Biochemist: The target is a beta-lactamase hydrolase-like protein from Alphaproteobacteria, possibly just one domain, and the binder is a nanobody.

Target: MQDIKHITPDFAVSPQIAPVQLAELKAAGFTTVICNRPDHEDAGQPSFAEIKAAAQASGLEALHIPVTPGQTTKYDVVAFDTAVTTAQGKVLAYCRTGARAQSLFAAIRG

Starting design: QVQLVESGGGLVQAEGSLRLSCLVSGDISDVYVLGWYRQAPGKQREFVARILFNGDIDYADSVRGRFTISKDNSKKTLYLQMGSLQPEDTAVYYCRLLTLRTYWGQGTQVTVSS

Modelled complex:
Amino acid sequence: MQDIKHITPDFAVSPQIAPVQLAELKAAGFTTVICNRPDHEDAGQPSFAEIKAAAQASGLEALHIPVTPGQTTKYDVVAFDTAVTTAQGKVLAYCRTGARAQSLFAAIRG
Amino acid sequence: QVQLVESGGGLVQAEGSLRLSCLVSGDISDVYVLGWYRQAPGKQREFVARILFNGDIDYADSVRGRFTISKDNSKKTLYLQMGSLQPEDTAVYYCRLLTLRTYWGQGTQVTVSS
């Protein structure tokens, strides 16, 4: 069972999610999912395309801002800042473990 | 380190104008975004306008067409020209600078009377 870590009332992070979880996330009040994970990082990893399809089917917005571990760029930080700033509600950001997503949020939170 | 000092706030009548300034001091070697946010009493801080490192400018829908963000690199100053002000624009306005982390100013009060 993957753990969701709520950082603020409007922002949470988690490890990799599965497509089946998107309906649960919608029911829990999330409006936006951000994937900070490049495709093909691990064997058996759901692609962002699969997550996006499941998100759309559940009425969630899905965004792909892939960050290679240890190689965060200014473009990644700005894209993440934009996504969080313009989100219409509660955001879940995920990567392999949640650590990249949490670091990006720490950078933009202040 | 980096410091941001806002000025230019005050009391103004509806339909009036104000220009806010934000003086940036300290080491700003990797600035990604300069922007303005605002916070009305009892509400969350909200985005107003920003200038990205590539020069692109974004506005919140509520201020588009009425506010203009600009900067003067030689003076290390970010501006917000606010026109057609309405009571709903009443808030504390904060300057924000984003690098690998976020810096905030102390804020300047804007009060728009009807």
């Amino acid at each position: 069972m993957q753990d969701i870590k709520h950082i603020t009332p409007d922002f949470a992070v988690s490890p990799q999610i599965a497509p089946v979880q998107l309906a649960e996330l919608k029911a829990a009040g999330f409006t936006t999912v951000i994937c900070n994970r490049p495709d093909h990082e691990d064997a058996g990893q759901p692609s962002f395309a699969e997550i996006k399809a499941a998100a759309q089917a559940s009425g969630l917005e899905a965004l792909h801002i892939p960050v290679t571990p240890g190689q965060t760029t200014k473009y990644d930080v700005v894209a993440f800042d934009t996504a969080v700033t313009t989100a219409q509600g509660k955001v879940l950001a995920y990567c392999r473990t949640g650590a990249r997503a949490q670091s990006l949020f720490a950078a933009i939170r202040g | 380190q980096v410091q941001l000092v806002e000025s230019g706030g005050g009391l103004v009548q509806a339909e009036g104008s104000l220009r806010l300034s934000c003086l940036v001091s300290g080491d700003i070697s990797d600035v990604y975004v300069l922007g303005w946010y605002r916070q009305a009493p009892g509400k969350q801080r909200e985005f107003v306008a920003r200038i990205l490192f590539n020069g692109d400018i974004d506005y919140a829908d509520s201020v588009r067409g009425r506010f203009t963000i600009s900067k003067d690199n030689s003076k290390k100053t970010l501006y917000l020209q606010m026109g057609s002000l309405q009571p709903e624009d009443t808030a504390v306005y904060y300057c924000r600078l984003l690098t690998l982390r976020t810096y905030w100013g102390q804020g300047t009060q804007v009060t728009v009377s009807s």

How does the nanobody sit?

Structural biologist: Mostly against helices. Every structure and outcome here is computed, so statements about binding are predictions from a modeled interface, not measurements. Numbering is sequential along each chain, not an antibody scheme.

The binder's Arg50 in CDR2 and Arg96 in CDR3 both form salt bridges with target Asp81. Arg50 also hydrogen-bonds to target Thr82, and Arg96 to the backbone of target Ile108. Binder Tyr32, Leu52 and Phe53 cover the target's Lys74, Tyr75, Val77 and Val78, while framework Phe47 rests on its Thr85. In CDR3, Leu98 lies against target Val77, Asp81 and Ile108, and Thr102 hydrogen-bonds to the backbone of target Ala107 and Ile108.

Biochemist: Taking that as the baseline, what does L98Y+L100F do?

Structural biologist: Predicted binding is weaker. The pose changes, and Tyr98 meets target Ala107 instead of leucine's partners. Position 100, which only grazed Ala107, loses steady contact. The larger ring at 98 may fit poorly, though the substitutions aren't tested separately.

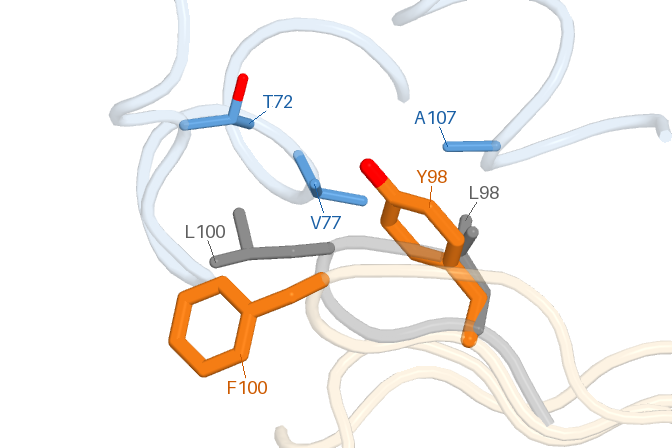
L98Y+L100F near target Thr72, Val77 and Ala107, with the old binder overlaid on the new pose; old side chains are gray, new ones orange and target residues blue. These views use one predicted model apiece and draw its polar contacts as dashes; the text follows the consensus of the predictions, so the two can differ.

Biochemist: And Y32F+R101W?

Structural biologist: It scores about level with the baseline, which stays. Phe32 in CDR1 keeps target Lys74 and Val77 and adds Val78, so the hydroxyl seems dispensable. Trp101 covers target Ala106, Ala107 and Gly110, where arginine only brushed Ala107. The extra contact brings no predicted gain.

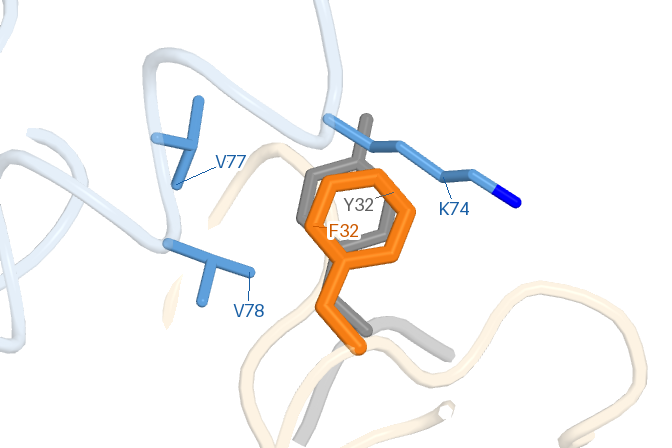
Y32F with target Lys74, Val77 and Val78.

Biochemist: What about R96P+R101K?

Structural biologist: Predicted binding is far weaker, and no reliable pose emerges. Proline can offer neither the salt bridge to target Asp81 nor the hydrogen bond to Ile108. Binder Arg101 was peripheral, so losing Arg96 is the likelier cause.

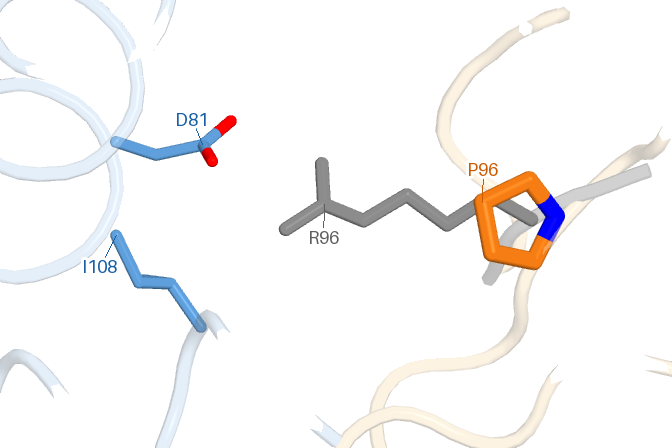
R96P overlaid on the earlier pose, with target Asp81 and Ile108.

Biochemist: How does R96L+L100V fare?

Structural biologist: It scores far below the baseline, again without a dependable pose. Leucine is easier on a backbone than proline but is also uncharged, which suggests that position 96 needs arginine's polar chemistry. Binder Leu100 had little contact to lose.

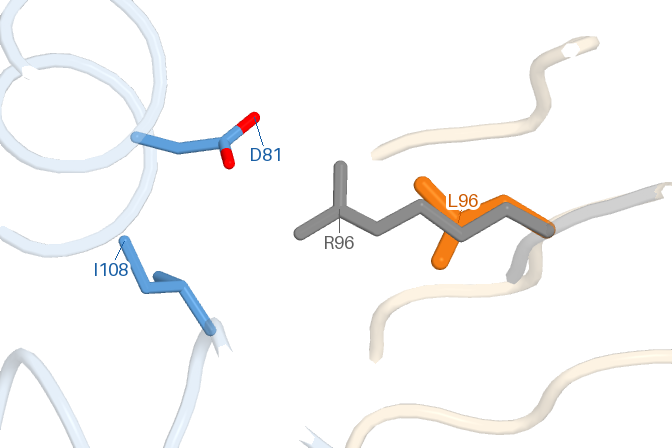
R96L overlaid on the earlier pose, with target Asp81 and Ile108.

Biochemist: The next step is L52I+F53P+L98K.

Structural biologist: That is expected to reduce affinity sharply, and the binder's placement becomes uncertain. Proline removes the ring covering target Lys74, Tyr75 and Val78, while lysine brings a charge between target Val77 and Ile108. Either could outweigh the mild change at 52.

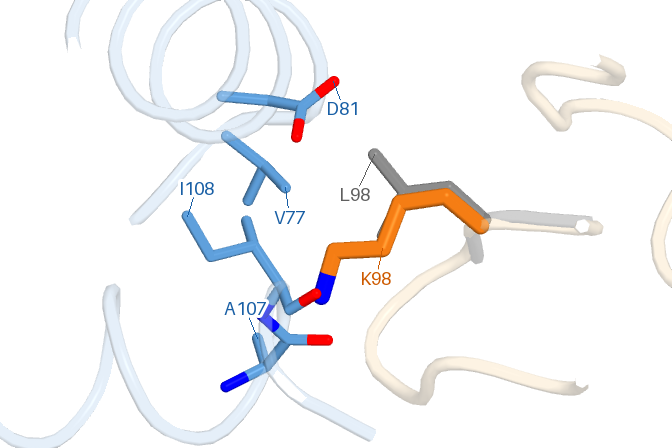
L98K overlaid on the earlier pose, with target Val77, Asp81, Ala107 and Ile108.

Biochemist: What happens with F53Y+D58N+T99S?

Structural biologist: It scores above the baseline and replaces it. Tyr53 keeps a ring against target Tyr75 and Val78, though it leaves Lys74. Position 58 has no steady contact before or after, and 99 still just skims target Val77. Framework Gln44 newly reaches target Pro9. These small shifts don't clearly explain the gain.

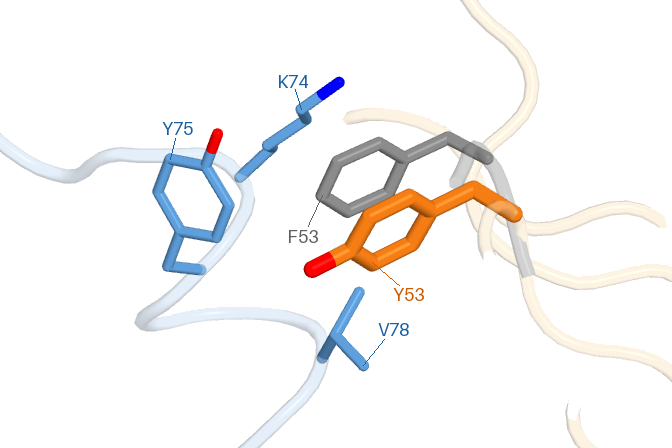
F53Y with target Lys74, Tyr75 and Val78.

Biochemist: From there, R50S+R96W+L100F?

Structural biologist: Predicted binding is much weaker, with no trustworthy pose. Both arginines that paired with target Asp81 are gone, and neither serine nor tryptophan can balance its charge. That probably matters more than the marginal position 100.

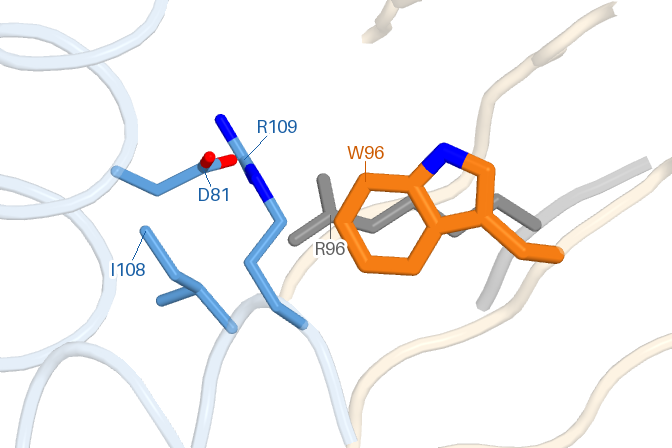
R96W with target Asp81, Ile108 and Arg109.

Biochemist: And L52I+L98I?

Structural biologist: The pair is expected to reduce affinity, so it isn't kept. Ile52 holds target Val78 as leucine did, but Ile98 retains only Ile108, giving up Val77 and Asp81. Binder Thr102 also loses its backbone-to-backbone hydrogen bond with target Ala107. Isoleucine branches nearer the main chain, which may disturb how CDR3 sits.

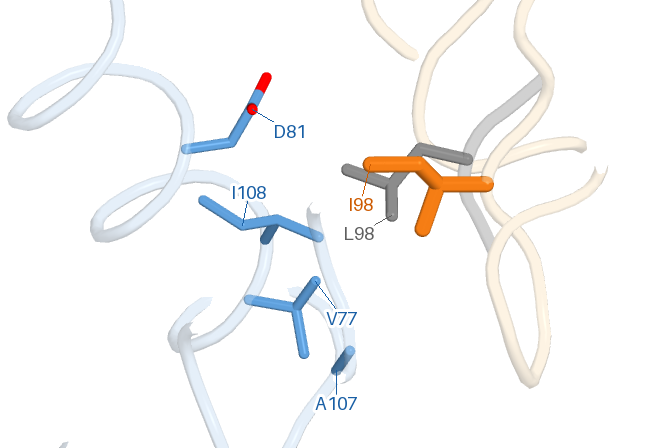
L98I with target Val77, Asp81, Ala107 and Ile108.

Biochemist: What about Y32F+L52R?

Structural biologist: It scores well below the baseline. Phe32 keeps the tyrosine's contacts. Arg52 stays against target Val78 and hydrogen-bonds to Thr82, but binder Arg50 loses Thr82 and bonds to Thr85 instead. Binder Tyr37 replaces Phe47 against that Thr85. Since Y32F seemed harmless earlier, I suspect the new arginine displaces its neighbor.

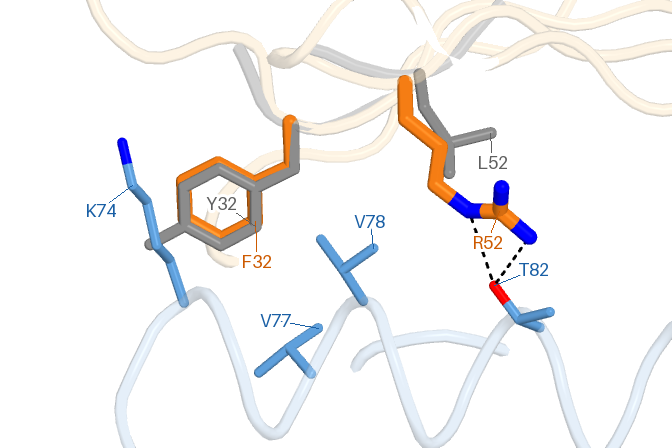
Y32F+L52R with target Lys74, Val77, Val78 and Thr82.

Biochemist: How about L52N+L98F?

Structural biologist: A large drop in affinity is predicted. Phe98 keeps all of leucine's partners, but Asn52 hardly reaches target Val78. A polar amide is a poor match for valine, which may explain the loss despite a new contact between binder Asn58 and target Thr86.

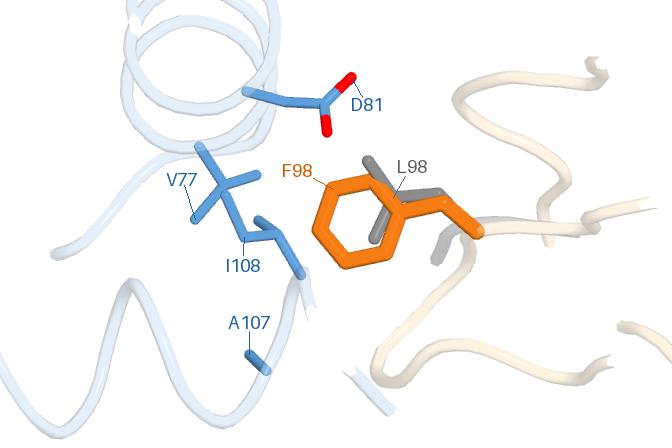
L98F with target Val77, Asp81, Ala107 and Ile108.

Biochemist: And D30Y+L52N?

Structural biologist: Predicted binding is far weaker. Binder Asp30 lightly touched target Lys74, whereas neither Tyr30 nor Asn52 makes steady contact. Asn58 again finds target Thr86, but binder Tyr32 slips off Val77, and Thr102 off Arg109 and Gly110. Both asparagine variants loosen the hold on Val78, suggesting that 52 should stay hydrophobic.

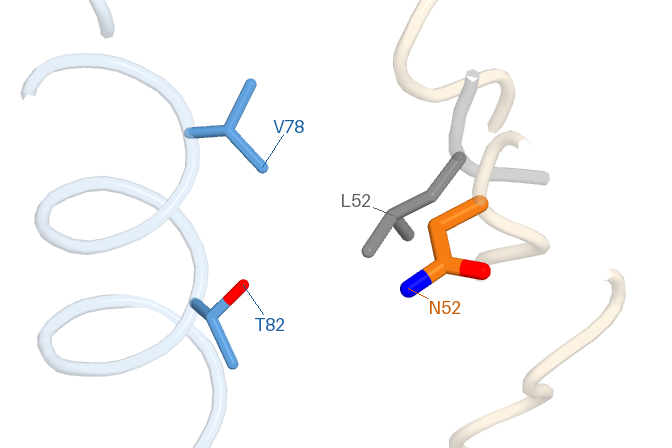
L52N with target Val78 and Thr82.

Biochemist: What does L100K+T102L do?

Structural biologist: It is expected to enhance affinity and becomes the baseline. Lys100 has no steady partner. Leu102 trades threonine's hydrogen bonds to the target backbone for nonpolar contact with Ile108 and Arg109. In the framework, Tyr37 now lies against target Arg109 and hydrogen-bonds to it, and Gln44 bonds to target Asp10. Those gains apparently outweigh further losses: binder Leu98 leaves Val77, and Trp104 loses its hydrogen bond to the Arg109 backbone.

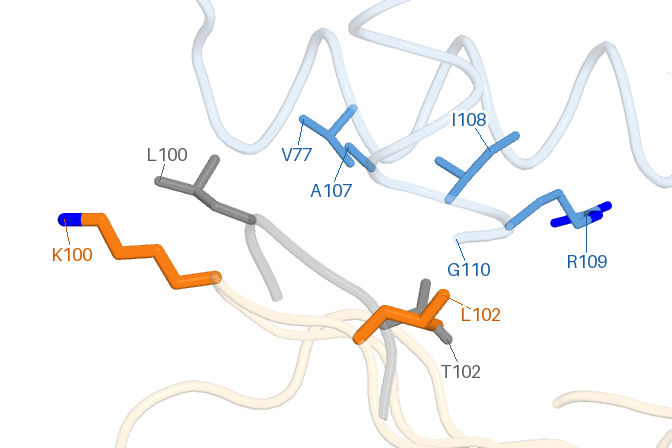
L100K+T102L with target Val77, Ala107, Ile108, Arg109 and Gly110.

Biochemist: Next comes Y53R+R96Y.

Structural biologist: It scores far below the baseline and has no convincing pose. Binder Arg96 sits near the like-charged target Arg109, but any relief from removing it seems outweighed by losing the Asp81 salt bridge. Arg53 also swaps a ring for a positive charge beside target Lys74.

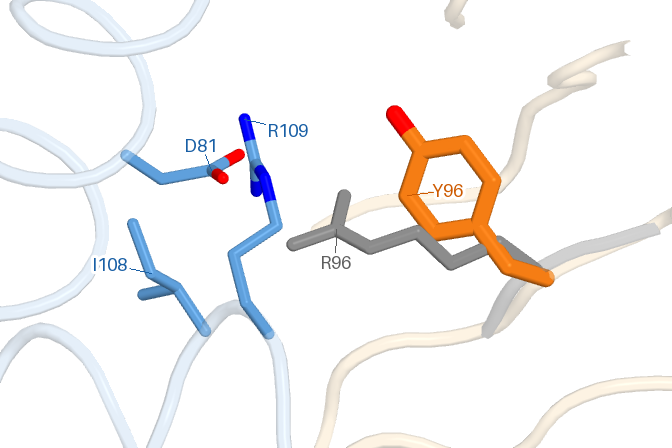
R96Y overlaid on the earlier pose, with target Asp81, Ile108 and Arg109.

Biochemist: And D30Y+L98F?

Structural biologist: Predicted binding is much weaker. In this baseline, binder Asp30 forms a salt bridge with target Lys74, while Tyr30 merely brushes Tyr75. Phe98 moves from target Asp81 and Ile108 to Lys74, Val77 and Val78, and binder Tyr37 loses Arg109. New contacts, such as binder Val33 on Val78, don't seem to compensate.

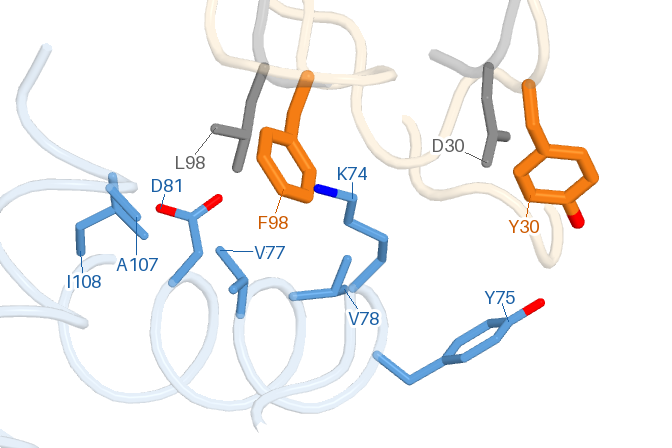
D30Y+L98F with target Lys74, Tyr75, Val77, Val78, Asp81, Ala107 and Ile108.

Biochemist: What about V33R+R50Q?

Structural biologist: That is expected to reduce affinity greatly, and the pose is unresolved. Glutamine can hydrogen-bond but cannot replace Arg50's salt bridge to target Asp81. Binder Val33 only grazed that aspartate, and an arginine there brings no rescue, perhaps because it crowds the site.

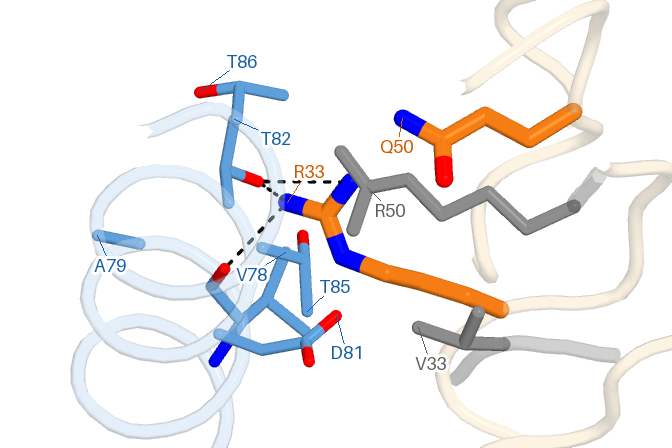
V33R+R50Q with target Val78, Ala79, Asp81, Thr82, Thr85 and Thr86.

Biochemist: And L52I+L98I on the present baseline?

Structural biologist: Predicted binding is stronger, and the pair is kept. Ile52 settles against target Val78, which leucine was by now only skimming. Ile98 keeps Ile108 but leaves Asp81. Binder Leu102 adds target Ala107, while Tyr32 loses Val78. Earlier, this pair cost the Val77 contact at 98 and the Thr102 backbone bond. Both were already gone from this baseline, which may explain the reversal.

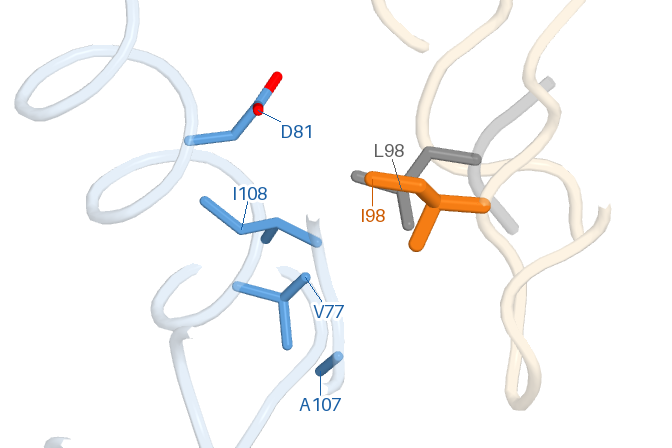
L98I with target Val77, Asp81, Ala107 and Ile108.

Biochemist: Which design comes out best overall?

Structural biologist: The one carrying L52I+F53Y+D58N+L98I+T99S+L100K+T102L. It scores far above the start, and its interface is modeled with confidence.

Final design: QVQLVESGGGLVQAEGSLRLSCLVSGDISDVYVLGWYRQAPGKQREFVARIIYNGDINYADSVRGRFTISKDNSKKTLYLQMGSLQPEDTAVYYCRLISKRLYWGQGTQVTVSS

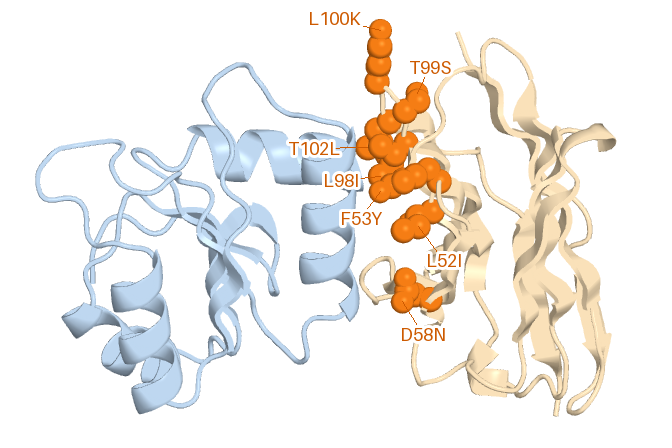
The whole final complex, with the target pale blue, the binder pale orange and side chains that differ from the start as orange spheres.

Biochemist: So what does this target want from a binder?

Structural biologist: The predictions favor arginines at binder positions 50 and 96, both paired with target Asp81. Every variant replacing either lacks a reliable pose, although each carries other substitutions too. Around that center, they favor aromatic rings at 32 and 53 and an aliphatic side chain at 52, covering the target from Lys74 to Val78, with Asp30 opposite Lys74. Aliphatic residues at 98 and 102 suit the target's Ala107 to Arg109 stretch. The framework contributes too, with Tyr37 and Trp104 on target Arg109, Gln44 on Pro9 and Asp10, and Phe47 on Thr85.

The predictions disfavor variants with polar or charged residues at 52, rings or lysine at 98, proline or arginine at 53, or tyrosine at 30. Added bulk at the peripheral 100 and 101 shows no benefit. Whether leucine or isoleucine is favored at 52 and 98 depends on the rest of CDR3, so that choice is worth revisiting when the loop changes.